Interviewer: How does an antibody grip a site crowded with arginines and lysines, yet interrupted by acids and an aromatic ring? Our target is ribosome hibernation promoting factor from Planctomycetota.

The target sequence: MQISVIGRHVDITDEIRSYAQEKGAKLPRFYDRVSSIEFVLDHESDHLTAEVIVKADRTHEFVARETGSDPAALIDVIVEKMERQLKKHKEKSRNHRHGGAKDVTGEP

The starting antibody Fv: VH: EVQLQESGPSLVKPSQTLSLTCSVTGDSITDDTWNWIRKFPGNKLEYMGYIFASGMIFYNPSLKSRISITRDTSKNQYYLQLNSVTTEDTATYYCARIYNTDYMDYWGQGTTLTVSS VL: DVLMTQTPLSLPVSLGDQASISCRSSQSVADFDGDNYLEWYLQKPGQSPKLLIYKASNRFSGVPDRFSGSGSGTDFTLKISRVEAEDLGVYYCFQLLQLPLTFGAGTKLELK

A model of the two together, with the target as the first chain:
Amino acid sequence: MQISVIGRHVDITDEIRSYAQEKGAKLPRFYDRVSSIEFVLDHESDHLTAEVIVKADRTHEFVARETGSDPAALIDVIVEKMERQLKKHKEKSRNHRHGGAKDVTGEP
Amino acid sequence: EVQLQESGPSLVKPSQTLSLTCSVTGDSITDDTWNWIRKFPGNKLEYMGYIFASGMIFYNPSLKSRISITRDTSKNQYYLQLNSVTTEDTATYYCARIYNTDYMDYWGQGTTLTVSS
Amino acid sequence: DVLMTQTPLSLPVSLGDQASISCRSSQSVADFDGDNYLEWYLQKPGQSPKLLIYKASNRFSGVPDRFSGSGSGTDFTLKISRVEAEDLGVYYCFQLLQLPLTFGAGTKLELK
């Protein structure tokens, strides 16, 4: 699995690392040209910042970020934010695919 | 038209390694998602794993220590390797495409593998 | 793993009957937009599985309009309005949102 999890000013437990990797593994389900996924958790003063950085198409980089106090909840939020960005990007790039299906009655 | 075709041996002895090839025409394996599925005697289907357009790979955890999926983009082929097979690996093996992460639309014809002494 | 429970496992019919097959997932297969990543397949003897319905309710190209899919989230239904001989075989539901991707156990549609 090509998902890295980095802690800055915080120790990443095995539980949190596994959770990020599990949730991040779903991201290519929304865009199959995703090539790398990196989570960064950073403890800043009195809060935790979680960030997911996704590279795709060799030229695109997507970032989602959230702050809070619960690492698992933050991972849920940034993964959903990233899913939305990836799905939106997929819809824009769809026209270059071969052999897809449309509704039964024909093609545009 | 997208077409997928499995090829490989029909008989393998226990403890050996199964190796299968999926040959793809009508689409590039650098687009979409390319999958391996097997059907056991009794009609149960099991999803084995996939390789994305990007080259990222997922394996079903039930097979993780034994499965390998690779590709050769110059031949437009992707491959399944399953190590240390037992008679429980006897099945029909399919390759299949997921189109643009939306749906799994095209399957190969399937190749039946028997694991027997 | 997301468990996909199909009922019934065997469905004897007469030609011309309506048939209804249920698929229930142990977790939601809907994304944040409400798109349901749930598919229905038919596998006839000696053939590979063929896609019938994608995203719960959309007929794949070339699939007759007697096939319809419905449901959302965790509960899904495939209906065949008038069963024809070519519809006999094993029907599978399949989810492609949650990892690992998982199939139902199949429903054998067969003549009484």

Designer: It has to match both charge and shape. All structures and outcomes here are computed, not measured. Numbering is sequential along each chain; H: and L: mark the antibody's heavy and light chains, and unprefixed residues are the target's.

Interviewer: What does D to H at position H:27 do to binding?

Designer: Predicted binding is unaltered. Either side chain only grazes the target's H98, and the starting design stays.

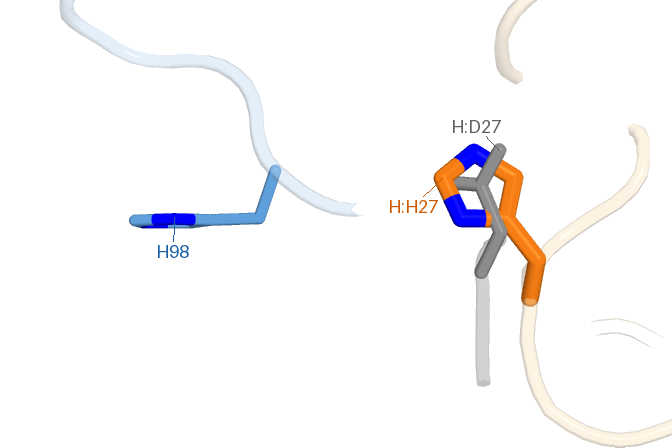
D to H at position H:27 beside H98, with the old side chain gray, the new orange and the target blue. In every panel, a dashed line is a polar contact in that particular model; the text goes by what most predictions agree on, which may be fewer bonds.

Interviewer: What's the verdict on Y to N at position H:106 with L to I at position L:96?

Designer: No real predicted change, so neither is kept. L:I96 gains a backbone hydrogen bond to R29, but heavy-chain contacts with G99, G100 and A101 are lost, perhaps offsetting it.

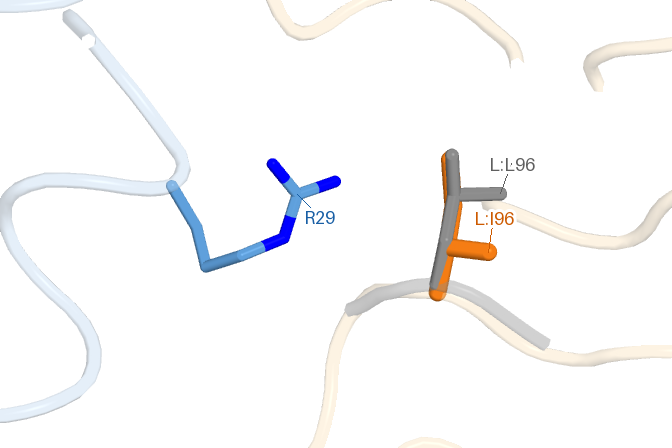
L to I at position L:96, beside R29.

Interviewer: Is D to N at position H:32 with T to S at position H:101 an upgrade or a downgrade?

Designer: Neither, as modelled, so the start stands. H:N32 trades a salt bridge with R97 for a hydrogen bond, but removes a like charge near D32. H:S101 still bonds to R29's backbone, while exchanging a bond to K90 for one to D32's backbone.

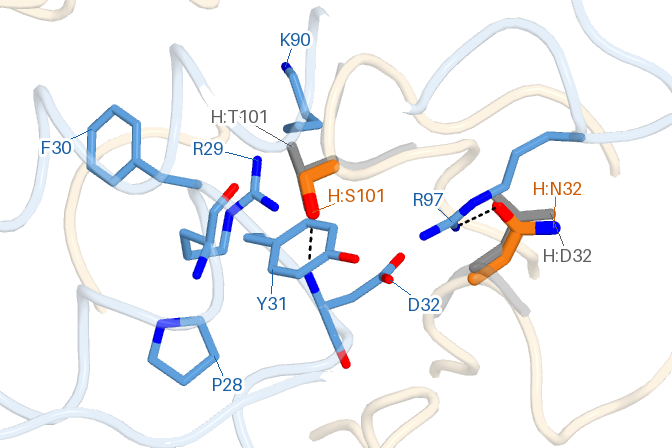
T to S at position H:101 and D to N at position H:32, with R29, D32, K90 and R97.

Interviewer: After N to D at position H:100 and Q to E at position L:98, does the antibody bind more or less avidly?

Designer: More avidly, the prediction suggests, making this mutant the best design so far. H:D100 forms a salt bridge with R94, and L:E98 another with K26. Together they probably outweigh placing an acid near D32, though neither replacement can be credited alone.

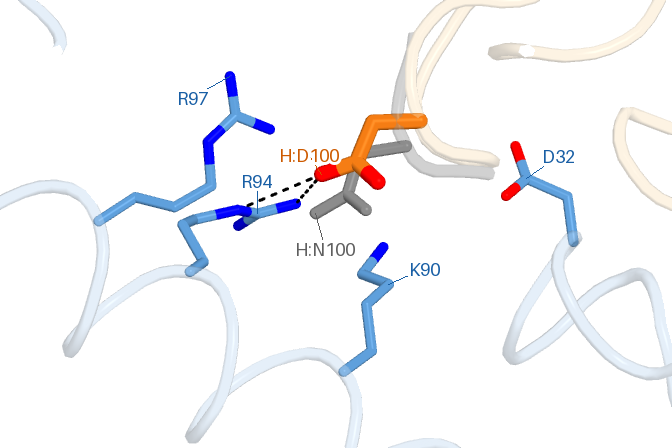
N to D at position H:100, with D32, K90, R94 and R97.

Interviewer: From there, what follows from D to Y at position H:32 with M to I at position H:56?

Designer: Greatly reduced predicted binding, so both are dropped. H:I56 rests against M1 instead of V34, and H:S54 loses its backbone bond to D32. The bulky tyrosine or branched isoleucine may displace that loop.

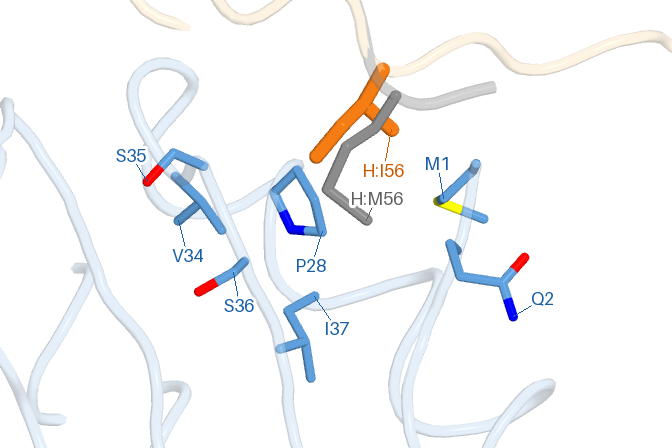
M to I at position H:56, with M1, V34 and S35.

Interviewer: Your verdict on L to Y at position L:96 with L to M at position L:99?

Designer: Unfavorable: weaker predicted binding, so the leucines stay. L:Y96 keeps the backbone bond to R29 but no longer lies against it, and L:M99 gives up the leucine's contacts with A25 and R29.

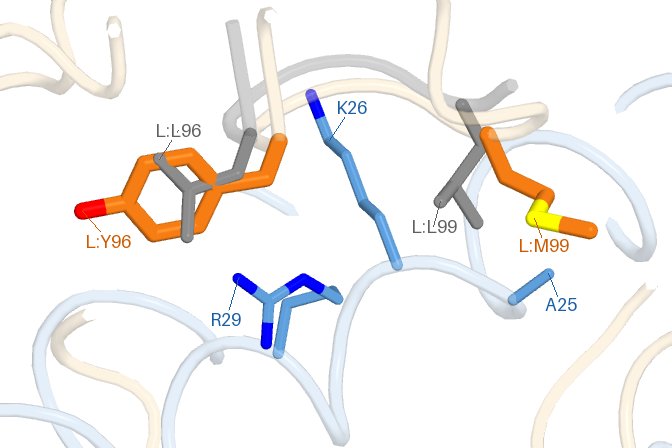
L to M at position L:99 and L to Y at position L:96, with A25, K26 and R29.

Interviewer: Is D to N at position H:32, alone, a step up or down?

Designer: A sideways move in the prediction, and not adopted. Removing the like charge beside D32 apparently matters little.

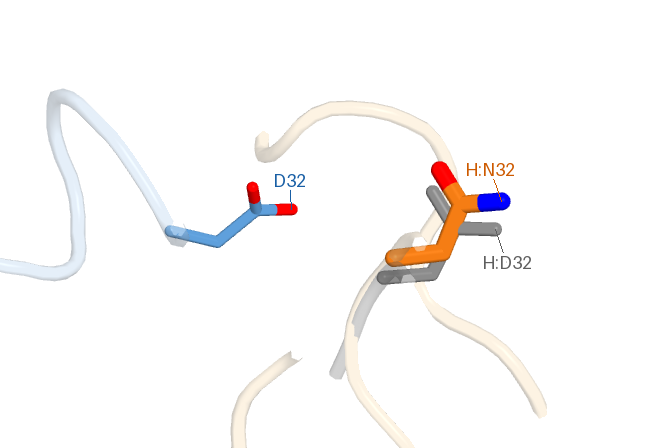
D to N at position H:32, beside the target's D32.

Interviewer: Is binding tighter or looser after T to D at position H:101 and Y to Q at position L:37?

Designer: Far looser, as computed, so neither is kept. The mutant cannot be placed reliably, leaving no new contacts to interpret. H:T101 nestles against R29, Y31 and D32, where an acid might be repelled by D32, but losing the tyrosine could also matter.

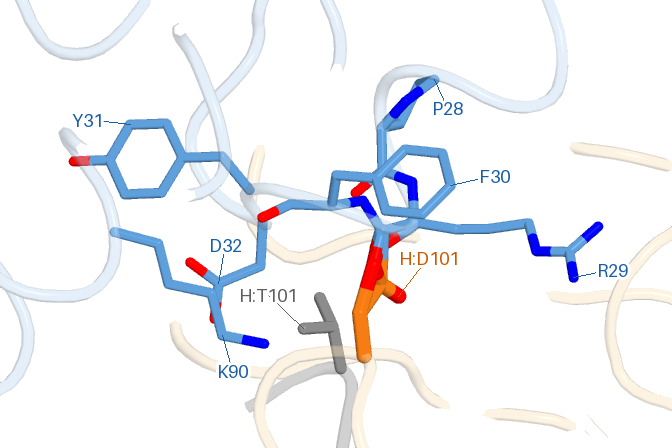
T to D at position H:101, with R29, Y31, D32 and K90.

Interviewer: Summarise the effect of I to V at position H:29.

Designer: Unaltered predicted binding. Neither residue has a lasting contact with the target, and isoleucine stays.

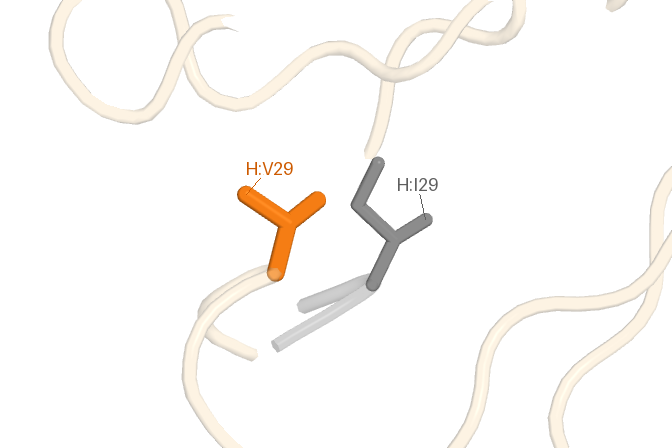
I to V at position H:29, with no target residue near enough to draw.

Interviewer: How do you judge D to E at position H:31 with M to L at position H:56?

Designer: Indifferent: no real change is predicted, and neither carries forward. H:E31 pairs with R97 as well as R33, and leucine preserves contact with V34 and S35, while L:L96 loses its packing against R29.

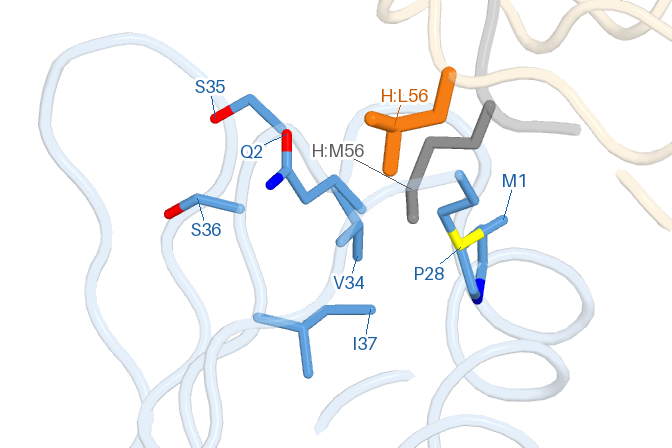
M to L at position H:56, with V34 and S35.

Interviewer: Upgrade or downgrade for D to N at position L:35?

Designer: A large predicted downgrade, so the acid stays. The salt bridge to K87 disappears, L:D31 and L:F32 come away from F30, and L:F32 also leaves K87. Asparagine is nearly the same size, so the charge probably anchors this loop.

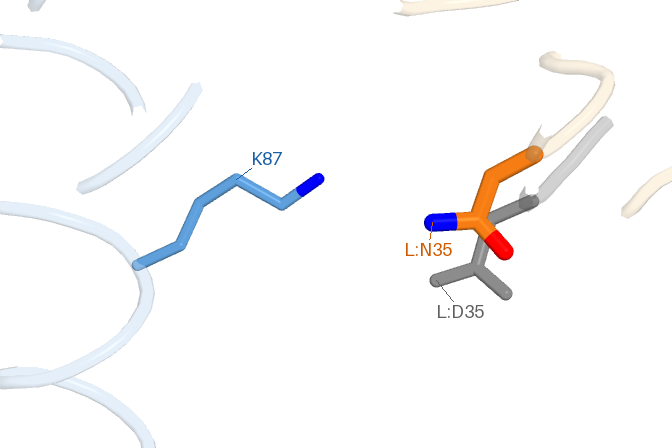
D to N at position L:35, beside K87.

Interviewer: With L to F at position L:96 and L to P at position L:97, is binding more or less avid?

Designer: Much less avid, as modelled, so both are discarded. The backbone bond to R29 shifts from L:96 to L:97, the leucine's contact with K26 goes, and L:D31 leaves F30. Rigid proline or bulkier phenylalanine may distort the loop.

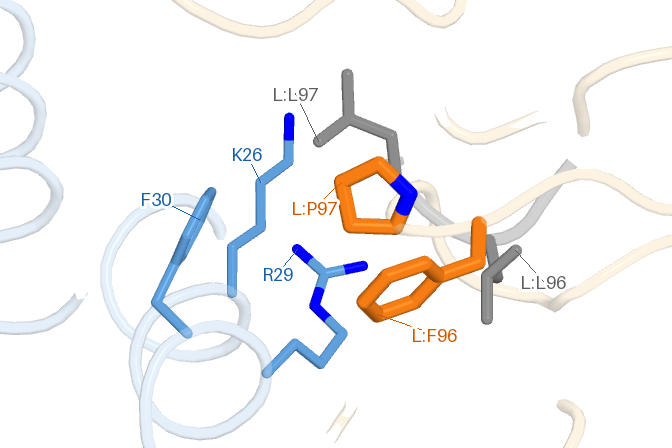
L to P at position L:97 and L to F at position L:96, with K26, R29 and F30.

Interviewer: What is the consequence of D to N at position H:32 with F to A at position H:52?

Designer: Enhanced predicted binding, and this becomes the best design so far. The ring's packing against P28 and D32 is lost, so contacts don't explain the gain. Since H:N32 alone is neutral, alanine probably contributes, perhaps by letting its loop settle closer.

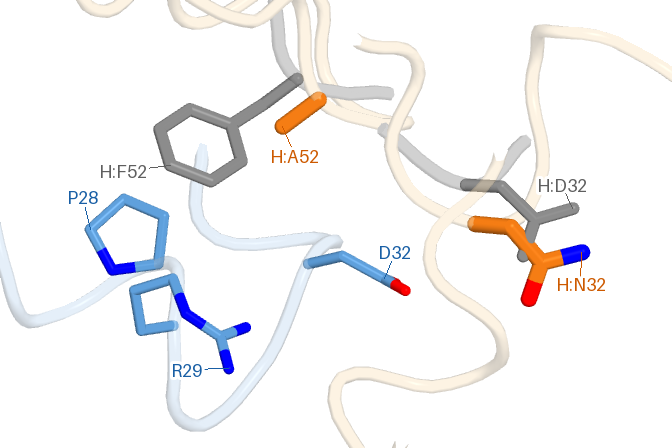
F to A at position H:52 and D to N at position H:32, with P28, R29 and D32.

Interviewer: On that background, what's the verdict on S to G at position H:54?

Designer: Favorable: stronger predicted binding, so glycine is kept. It preserves the backbone bond to D32 while shedding serine's contacts with R33, V34 and S35. Those losses don't explain the improvement; glycine may suit the loop's bend better.

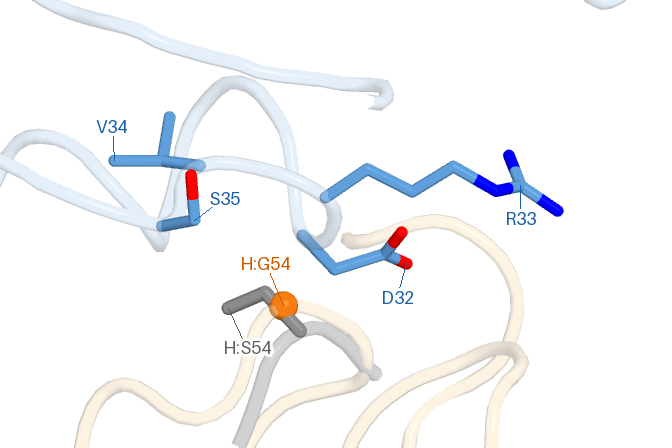
S to G at position H:54, with D32, R33, V34 and S35.

Interviewer: Is Y to R at position H:99 with L to I at position L:97 an upgrade or a downgrade?

Designer: Neither, by prediction, so the pair is left out. Position H:99 makes no stable contact either way. L:I97 reaches F30 as well as K26, but H:D100 loses its salt bridge to R94, possibly cancelling any benefit.

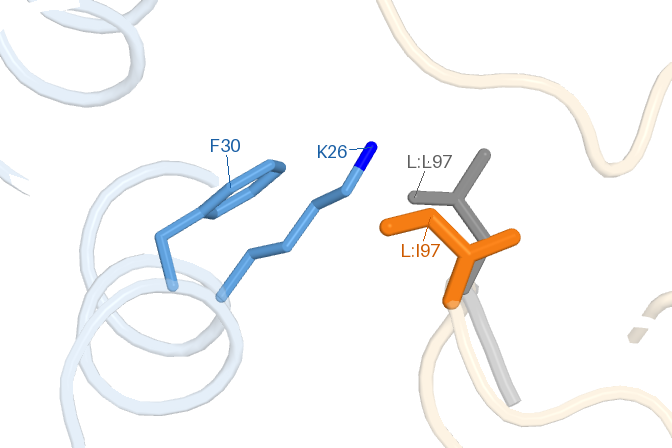
L to I at position L:97, with K26 and F30.

Interviewer: Which design is best overall?

Designer: The one carrying H:N32, H:A52, H:G54, H:D100 and L:E98. Its interface is confidently modelled, and its predicted binding is far better than the start's.

Its sequence: VH: EVQLQESGPSLVKPSQTLSLTCSVTGDSITDNTWNWIRKFPGNKLEYMGYIAAGGMIFYNPSLKSRISITRDTSKNQYYLQLNSVTTEDTATYYCARIYDTDYMDYWGQGTTLTVSS VL: DVLMTQTPLSLPVSLGDQASISCRSSQSVADFDGDNYLEWYLQKPGQSPKLLIYKASNRFSGVPDRFSGSGSGTDFTLKISRVEAEDLGVYYCFQLLELPLTFGAGTKLELK

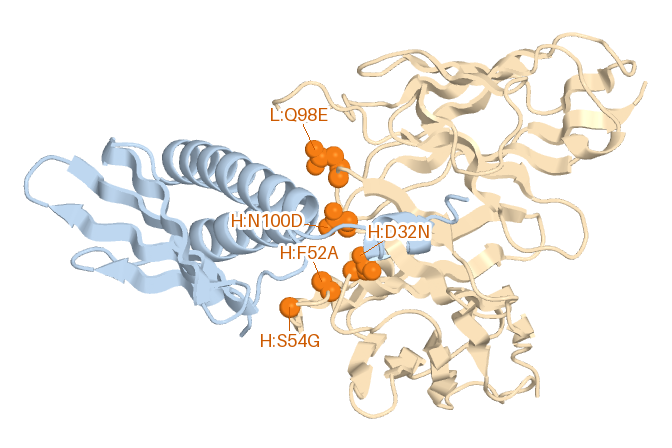
The final complex, with the target pale blue, the antibody pale orange and changed side chains as orange spheres.

Interviewer: What does this target want from a binder?

Designer: The predictions favor acids facing its basic residues: L:D35, supported by L:D31 and L:D33, at K87; H:D100 and H:D102 around K90 and R94; L:E98 at K26; and H:D31 at R33. Nonpolar contact comes from L:F32 against F30, the leucines L:L97 and L:L99 along A25, K26 and R29, and H:M56 against V34. Near D32, they favor small residues at H:52 and H:54, and a small hydroxyl side chain at H:101.

They argue against neutralizing L:D35. Less certainly, because these replacements come in pairs, they discourage an acid at H:101, aromatics at L:96, proline at L:97, methionine at L:99, and changes that break the backbone bond between H:54 and D32.